A methionine, the target's very first residue, lies within the site this antibody Fv covers, along with arginines, glutamines and a nonpolar patch. The target is 2-amino-4-hydroxy-6-hydroxymethyldihydropteridine pyrophosphokinase from Bacteroides graminisolvens. All structures and outcomes here are computed, not measured.

Target: MNTCIICLGSNDGREQNLQLARERLTEIYPSVRFSEAYLTAAEGLQNPSPFLNQVAVVHTRQTAHEVRATLKELEREAGRLPAHKQLEVIKLDADLLQFNDRVLKPADMQRSYVQRGMAQVMTNE

Starting design: VH: QVQLQESGPGLVKPSQTLSLTCSFSGFTLPPGFFADGWIRQPSGKGLEWLAYITLIDIIFYNPSLKSRLTISKDTSKNQVSLKITSVTAADTAVYFCARMTVNGIKYWGQGTLVTVSS VL: DIQMTQSTSSLSASVGDRVTITCRASQRIGYYLAWYQQKPGKAVKLLIYYADNLASGVPSRFSGSGSGTDYTLTISSLQQEDFATYFCQQLNLKPSTFGQGTKLEIK

The predicted pose of the binder on its target:
């Protein structure tokens, strides 16, 4: 079973879209664990809407490529449309940050809300 | 090549403070999530987590020992230190520093024996 | 706290034997189990993580299995260098806890 660290983020319909993501990930990956959600300021965007972020850890026999494909479909199910890019509307981002020992997005892994989320889900309370 | 090196006193008298330092070297890639800390093994007994600290200073102490433990890190020296106050003979053990990753404790030091004796 | 029990404290075997070492948790741990190899004077080695994943650089003769509360480390053909103490660890709930160890000795 491969260990995957996933970060979910949304700045539009934040609670609703993270709830959708949690429900879908639980259906696809029954072993999934979620951190608490963290509200953070937008970075590098003209849209000042804050993000709600949540870490997920899954265990799966899927490859990294297959996991990324699953996450892409999840973003589409949340209603991500091409016009949203110009408006800087993020209904759902679902990013694979790390796959086993391979860190795919090092800058994202170092963000405080990712590190806090991982500390929560490494050992459940 | 990743190396973890413990440094400790060898012998400590009862009621004194036991101080340990771990030096980390050989990490060449951006790390994922990790927590650095200390595990001990008393003679003829099992392993016991004492404390760990994350990149952003989230600390866990073993609840049974929490009142006597202090973990700290010095990022500029790549060091993690542990203090145990008011030691007794029950604190005699081999002390290991360790780095826990998402997949368990991937990196261990060789251990340093600390004996608490009059 | 979750107690981890290795029912056998010492096991004798010969080179070439198939060896199994068992570990039982006091409650379900959801595959959050690791196996370690400890030899005197050497750094402990991670062998298996998440119950059945072989750690990098570990020989393929080592395998892990189990679910719920019962987990097993298997060495399919014991080698001279495999005589060591083996520990399980649960990583499901804080505090993370270890089994007391199983010493594997030459017969």
């Amino acid at each position: 079973m491969n260990t995957c660290i996933i970060c979910l983020g949304s700045n539009d319909g934040r609670e609703q879209n993270l709830q959708l993501a949690r429900e879908r990930l639980t259906e696809i990956y029954p072993s999934v664990r979620f951190s608490e959600a963290y509200l953070t300021a937008a970075e590098g965007l003209q849209n000042p809407s804050p993000f709600l972020n949540q870490v997920a850890v899954v265990h799966t026999r899927q490859t990294a490529h297959e996991v990324r494909a699953t996450l892409k479909e999840l973003e589409r199910e949340a209603g991500r449309l091409p016009a949203h890019k110009q408006l800087e509307v993020i209904k759902l981002d679902a990013d694979l940050l790390q796959f086993n020992d391979r860190v795919l997005k090092p800058a994202d892994m170092q963000r405080s809300y990712v590190q806090r989320g991982m500390a929560q889900v490494m050992t459940n309370e | 090549q990743v190396q973890l090196q413990e440094s400790g006193p060898g012998l400590v008298k009862p009621s004194q403070t036991l101080s340990l330092t771990c030096s980390f070297s050989g990490f060449t890639l951006p790390p994922g999530f990790f927590a650095d800390g200390w595990i001990r093994q008393p003679s003829g007994k099992g392993l016991e987590w004492l404390a760990y600290i994350t990149l952003i200073d989230i600390i866990f102490y073993n609840p049974s020992l929490k009142s006597r433990l202090t973990i700290s890190k010095d990022t500029s020296k790549n060091q993690v230190s542990l203090k145990i106050t008011s030691v007794t003979a029950a604190d005699t053990a081999v002390y290991f520093c360790a780095r826990m990753t998402v997949n368990g404790i991937k990196y261990w030091g060789q251990g340093t024996l600390v004996t608490v004796s009059s | 706290d979750i107690q981890m029990t290795q029912s056998t404290s010492s096991l004798s075997a010969s080179v070439g034997d198939r060896v199994t070492i068992t570990c039982r948790a006091s409650q379900r741990i959801g595959y959050y189990l690791a196996w370690y190899q400890q030899k005197p004077g050497k750094a402990v080695k991670l062998l298996i993580y998440y119950a059945d994943n072989l750690a990098s650089g570990v020989p393929s003769r080592f395998s892990g299995s189990g679910s719920g509360t019962d987990y097993t480390l298997t060495i399919s053909s014991l080698q001279q260098e495999d005589f060591a103490t083996y520990f399980c660890q649960q990583l499901n709930l804080k505090p993370s806890t270890f089994g007391q160890g199983t010493k594997l000795e030459i017969k």

Numbering is sequential along each chain. Binder residues are marked VH or VL, and unmarked residues belong to the target. Each candidate is compared with its parent, the best design so far.

## Candidate 1

VL Y50 rests against M1 and H59, while VL N92 hydrogen-bonds to R33 and, backbone to backbone, to N124. Does swapping Y to F at VL position 50 and N to D at VL position 92 weaken or strengthen the modelled association?

Prediction: Weakens it greatly. No reliable pose emerges, and this pair alone cannot tell us which swap is responsible.

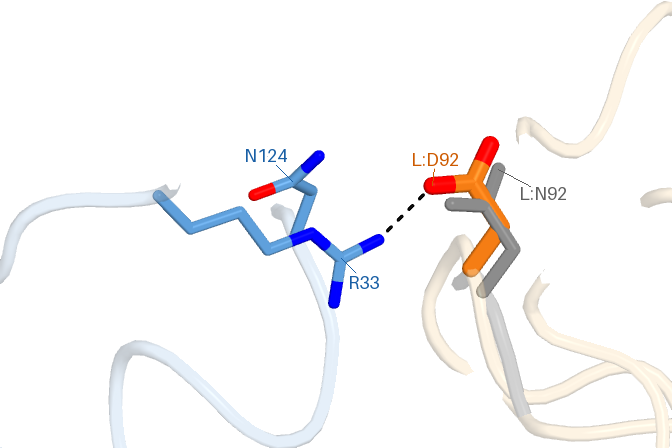
N to D at VL position 92, with the old side chain gray, the new one orange, and target residues R33 and N124 blue. Only one of the repeated predictions is pictured each time, with dashes for its possible hydrogen bonds; the text counts only contacts that most of the models share.

## Candidate 2

If N to D at VL position 92 is made alone, changing only the partner of R33 and N124, would you expect a stronger or weaker binder?

Prediction: Much weaker, with no dependable pose. Aspartate closely matches asparagine in size, so its charge is the likely problem, despite the arginine nearby.

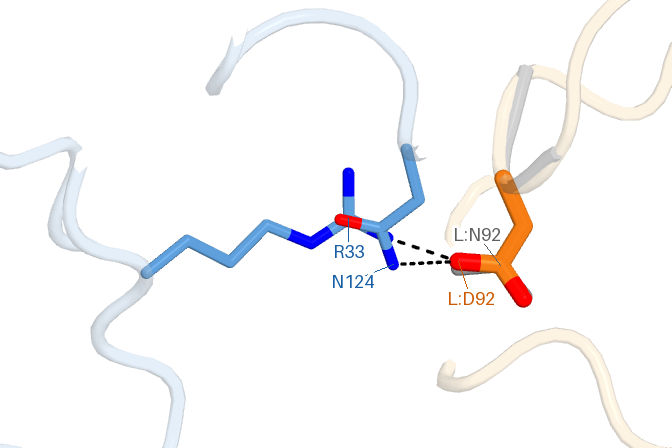
N to D at VL position 92, beside R33 and N124.

## Candidate 3

VH L55 contacts Q115, VH K106 forms a salt bridge with D101, and VL Y32 packs against and hydrogen-bonds to R33 and H59. What do L to W at VH position 55, K to E at VH position 106 and Y to F at VL position 32 do to predicted affinity?

Prediction: Lower it sharply. The binder's placement becomes uncertain. Added bulk, repulsion from D101 and the missing hydroxyl are all plausible causes.

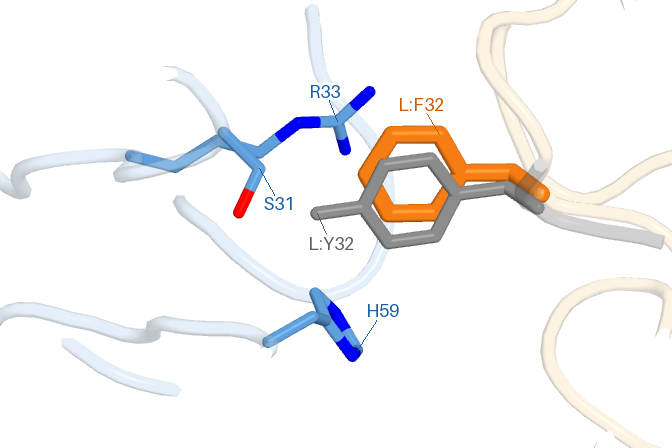
Y to F at VL position 32, laid onto the parent's pose, with S31, R33 and H59.

## Candidate 4

VH F33 has no consistent target contact, VL N92 bonds to R33 and N124, and VL L93 lies against N124. Do F to S at VH position 33, N to F at VL position 92 and L to E at VL position 93 weaken or strengthen the computed association?

Prediction: Weaken it greatly, leaving no trustworthy pose. Disruption of CDR-L3 may contribute, but so may the loss of the VH aromatic ring.

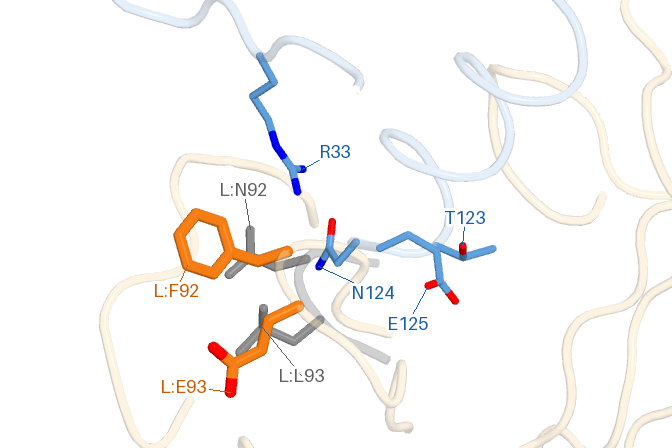
N to F at VL position 92 and L to E at VL position 93, with R33, T123, N124 and E125.

## Candidate 5

VL S96 makes no lasting contact with the target. With S to N at VL position 96, would you expect a stronger or weaker binder?

Prediction: Stronger, and this candidate becomes the parent. The asparagine finds no regular partner either, and VH I56 loses contact with S112, so the contacts do not explain the gain.

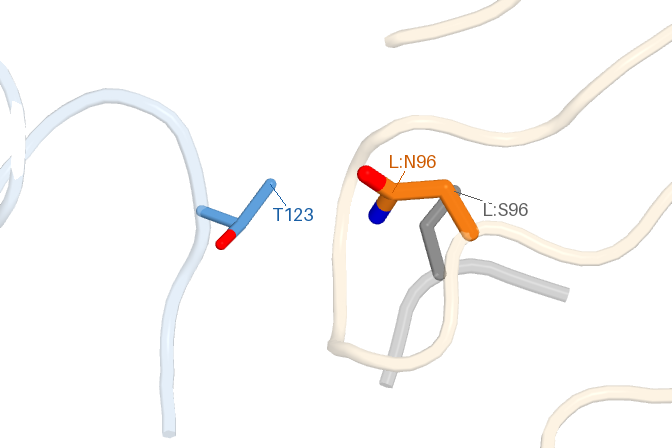
S to N at VL position 96, near T123.

## Candidate 6

VH I58, in CDR-H2, leans on R116. What does I to W at VH position 58 do to predicted affinity?

Prediction: Lowers it sharply. Tryptophan keeps R116 and reaches A119 and Q120, while VH Y52 meets T123. Accommodating the large ring against this helix may cost more than the extra contact repays.

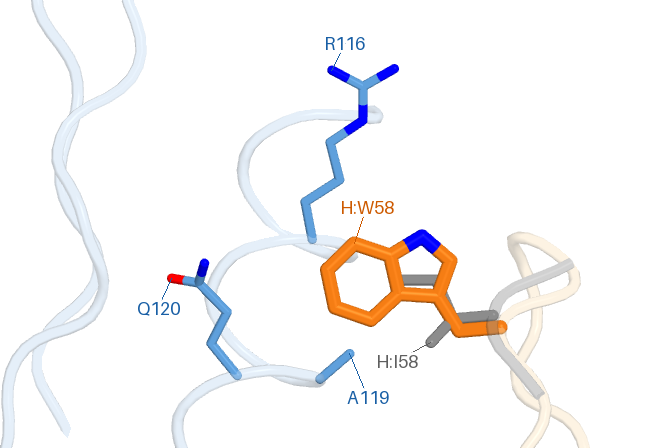
I to W at VH position 58, with R116, A119 and Q120.

## Candidate 7

VL S56 has no regular target partner, and VL N92 hydrogen-bonds to R33. Do S to N at VL position 56 and N to S at VL position 92 weaken or strengthen the modelled association?

Prediction: Neither, so the parent stays. VL N56 remains unengaged and VL S92 only grazes N124. The bond to R33 seems dispensable here, which supports charge as the explanation for candidate 2.

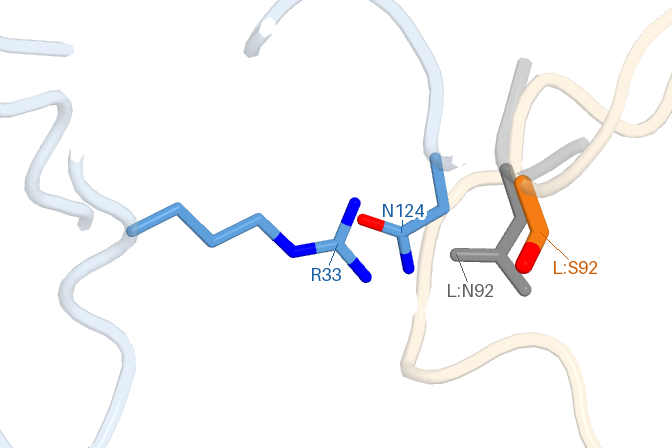
N to S at VL position 92, with R33 and N124.

## Candidate 8

VL L93 sits against N124. With L to F at VL position 93, would you expect a stronger or weaker binder?

Prediction: Neither; it is comparable to the parent, which is kept. The ring just brushes N124, while VL N92 gains a hydrogen bond to that residue, perhaps offsetting the looser packing.

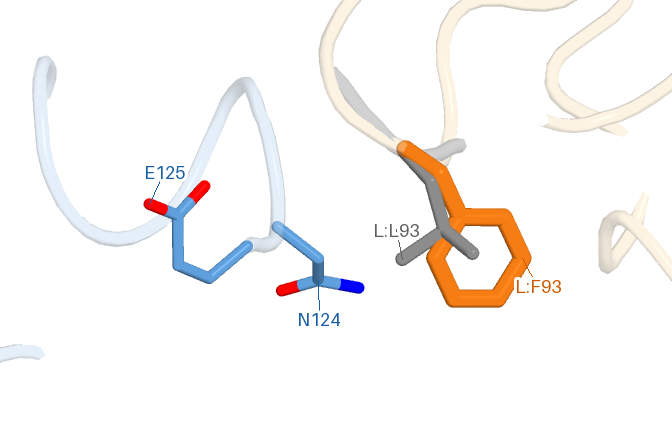
L to F at VL position 93, with N124 and E125.

## Candidate 9

The framework residue VL Y49 skims T3 and N100. What does Y to H at VL position 49 do to computed affinity?

Prediction: Nothing meaningful, and the swap is dropped. Histidine lightly touches M1, and VH I56 regains S112. Either ring probably contributes little at this edge of the interface.

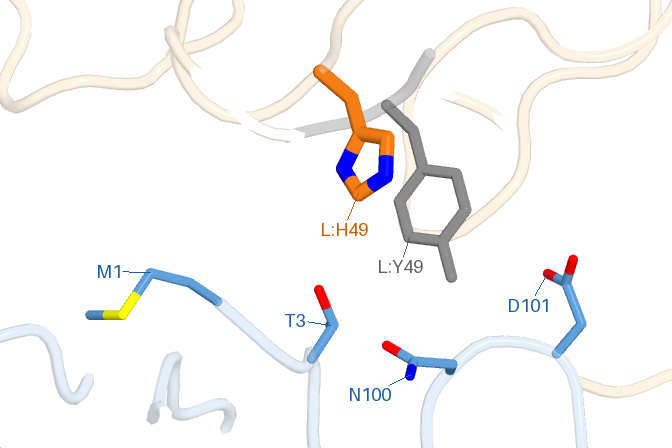
Y to H at VL position 49, with M1, T3, N100 and D101.

## Candidate 10

VH P31 grazes V103 and Q110, and VH N103 hydrogen-bonds to D101. Do P to E at VH position 31 and N to L at VH position 103 weaken or strengthen the predicted association?

Prediction: Strengthen it, and both swaps carry forward. VH L103 nestles against T3, N100 and D101, VH E31 merely brushes V103, and VH P30 gains packing against V103. The leucine's broader contact may outweigh the lost hydrogen bond, though neither swap is tested alone.

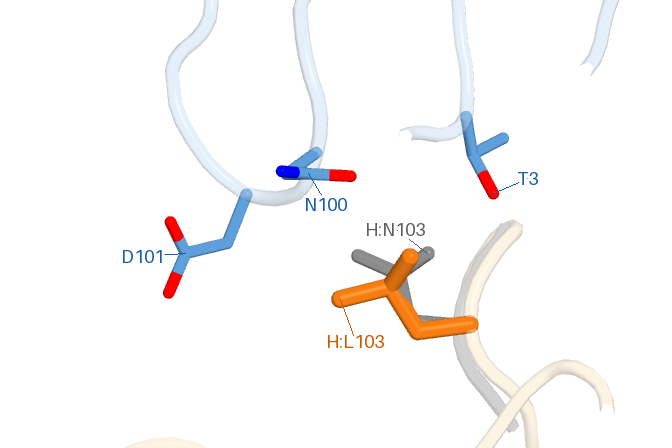
N to L at VH position 103, with T3, N100 and D101.

## Candidate 11

VH V102 sits among I5, M118 and M122, while VL N53 hydrogen-bonds to the backbone of M1. What do V to A at VH position 102 and N to L at VL position 53 do to modelled affinity?

Prediction: The variant is expected to be a much weaker binder, and its pose is unresolved. Alanine probably underfills the nonpolar patch, and leucine's side chain cannot hydrogen-bond. Either loss could matter.

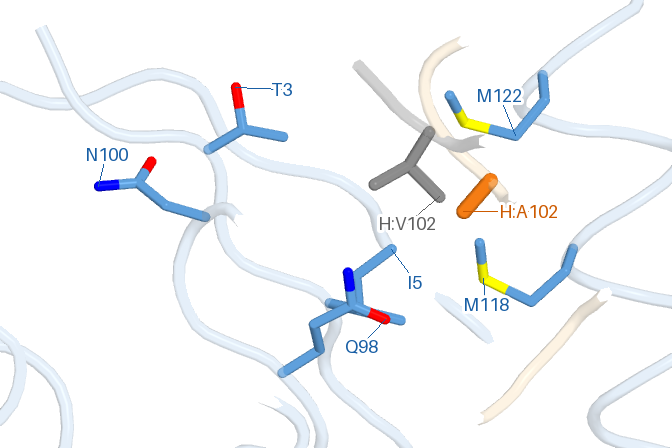
V to A at VH position 102, with T3, I5, M118 and M122.

## Candidate 12

VH G32 lightly touches Q98, V103, M109, Q110 and Q115, and VL N96 has no settled contact. What do G to M at VH position 32 and N to H at VL position 96 do to predicted affinity?

Prediction: Lower it. VH M32 packs against V103, P106, M109 and Q110, with its backbone bonding to Q115, and VL H96 meets T123. VH P30 loses V103, however, hinting that the added bulk shifts CDR-H1, though either swap could be responsible.

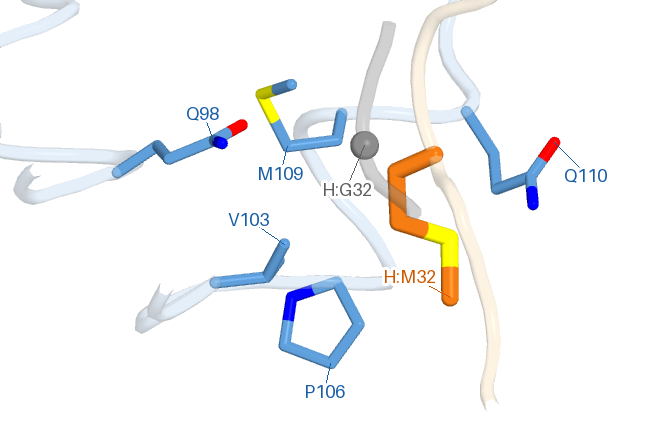
G to M at VH position 32, with Q98, V103, P106, M109 and Q110.

## Candidate 13

VL Y32 engages R33 and H59 through packing and hydrogen bonds, while VL N96 has no steady partner. Do Y to L at VL position 32 and N to G at VL position 96 weaken or strengthen the computed association?

Prediction: Weaken it greatly, with no convincing pose. Losing the tyrosine's ring and hydroxyl is a likely cause, but glycine could also loosen CDR-L3.

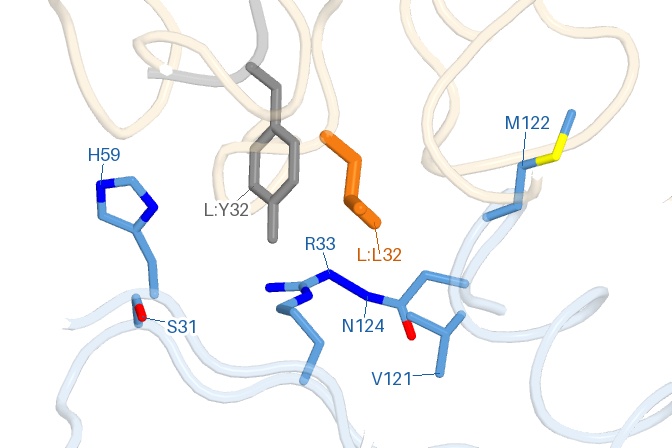
Y to L at VL position 32, with target residues including S31, R33 and H59.

## Candidate 14

VH I56 rests on Q115 and R116. With I to V at VH position 56, would you expect a stronger or weaker binder?

Prediction: Much weaker. Valine keeps Q115 but trades R116 for S112. In this parent, the shorter side chain may sit less well along the helix.

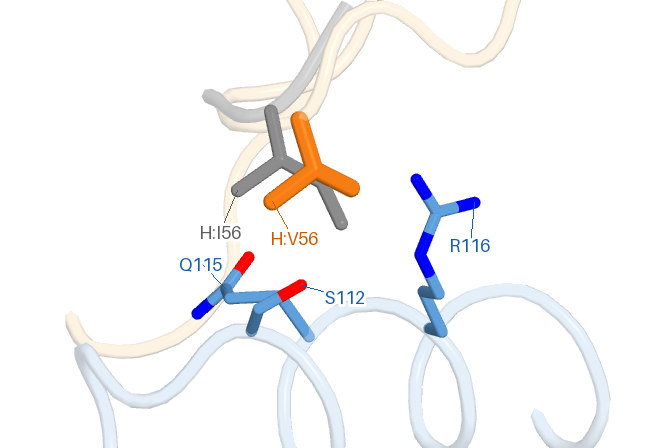
I to V at VH position 56, with S112, Q115 and R116.

## Candidate 15

VH F60 makes no persistent target contact. What does F to L at VH position 60 do to modelled affinity?

Prediction: Lowers it sharply. Leucine likewise stays off the target, and VH P30 loses V103. The contacts hardly explain so large a drop; perhaps the ring supports the binding loops from behind.

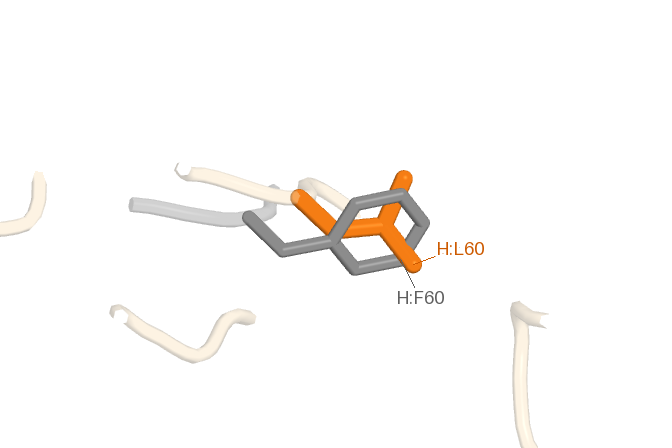
F to L at VH position 60, with the parent laid onto the new pose and no target residue close enough to draw.

## Candidate 16

VH L55 contacts Q115, VH I56 contacts Q115 and R116, and VH M100 lies against M122. Do L to Q at VH position 55, I to V at VH position 56 and M to R at VH position 100 weaken or strengthen the predicted association?

Prediction: Strengthen it, and all three are kept. VH Q55 adds a hydrogen bond to its packing against Q115, VH V56 holds Q115 and R116, and VH R100 still meets M122. VL N96 gains a hydrogen bond to T123, while VH P30 loses V103. Valine is harmful alone, so its companions may reseat it or outweigh its cost.

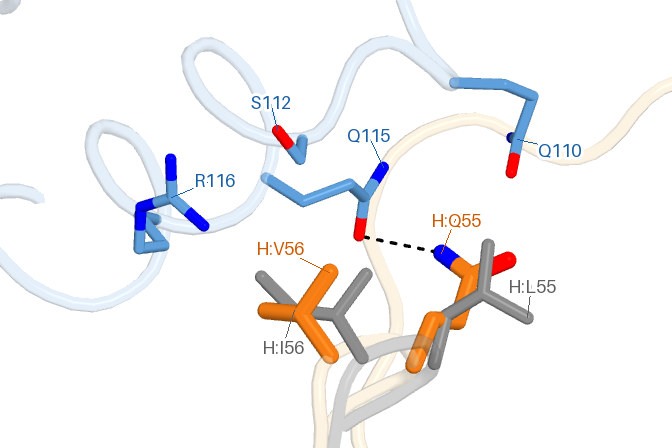
I to V at VH position 56 and L to Q at VH position 55, with Q110, S112, Q115 and R116.

## What the target wants

Candidate 16, which inherits the swaps of candidates 5 and 10, is the best design overall. It is predicted to bind far better than the start, with a confidently modelled interface.

Final design: VH: QVQLQESGPGLVKPSQTLSLTCSFSGFTLPEGFFADGWIRQPSGKGLEWLAYITQVDIIFYNPSLKSRLTISKDTSKNQVSLKITSVTAADTAVYFCARRTVLGIKYWGQGTLVTVSS VL: DIQMTQSTSSLSASVGDRVTITCRASQRIGYYLAWYQQKPGKAVKLLIYYADNLASGVPSRFSGSGSGTDYTLTISSLQQEDFATYFCQQLNLKPNTFGQGTKLEIK

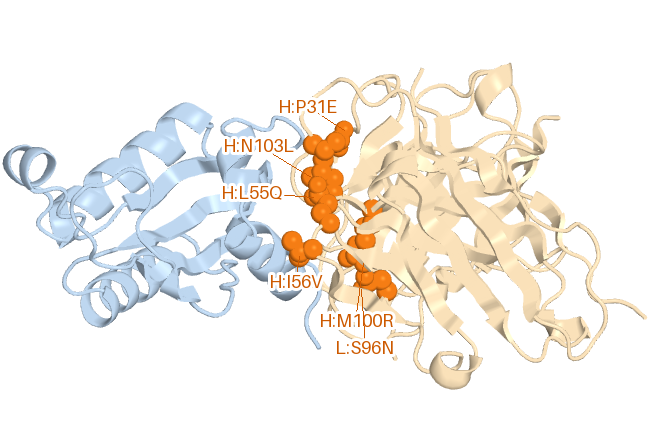
The whole final complex, with the target pale blue, the binder pale orange, and side chains that differ from the start as orange spheres.

In VH, the predictions favor nonpolar side chains over the patch formed by I5, M118, A119 and M122, supplied by VH F33 and VH V102. Beside them, VH L103 packs against T3, N100 and D101, and VH K106 offers D101 a positive charge. Along the helix bearing Q115 and R116, they favor polar VH Q55 and compact, branched residues at VH positions 56 and 58, with VH V56 supported only alongside VH Q55 and VH R100.

In VL, they favor tyrosines at positions 32 and 50 facing R33, H59 and M1, and hydrogen-bonding asparagines at positions 53 and 96 for M1 and T123. VL position 92 suits a small, neutral, polar residue, and VL K94 pairs with E125. Several of these preferences rest on modelled contacts or combined swaps alone.

The single swaps argue against aspartate at VL position 92, tryptophan at VH position 58 and leucine at VH position 60. The predictions also favor care with residues that make no steady target contact, since these can shift the outcome in either direction.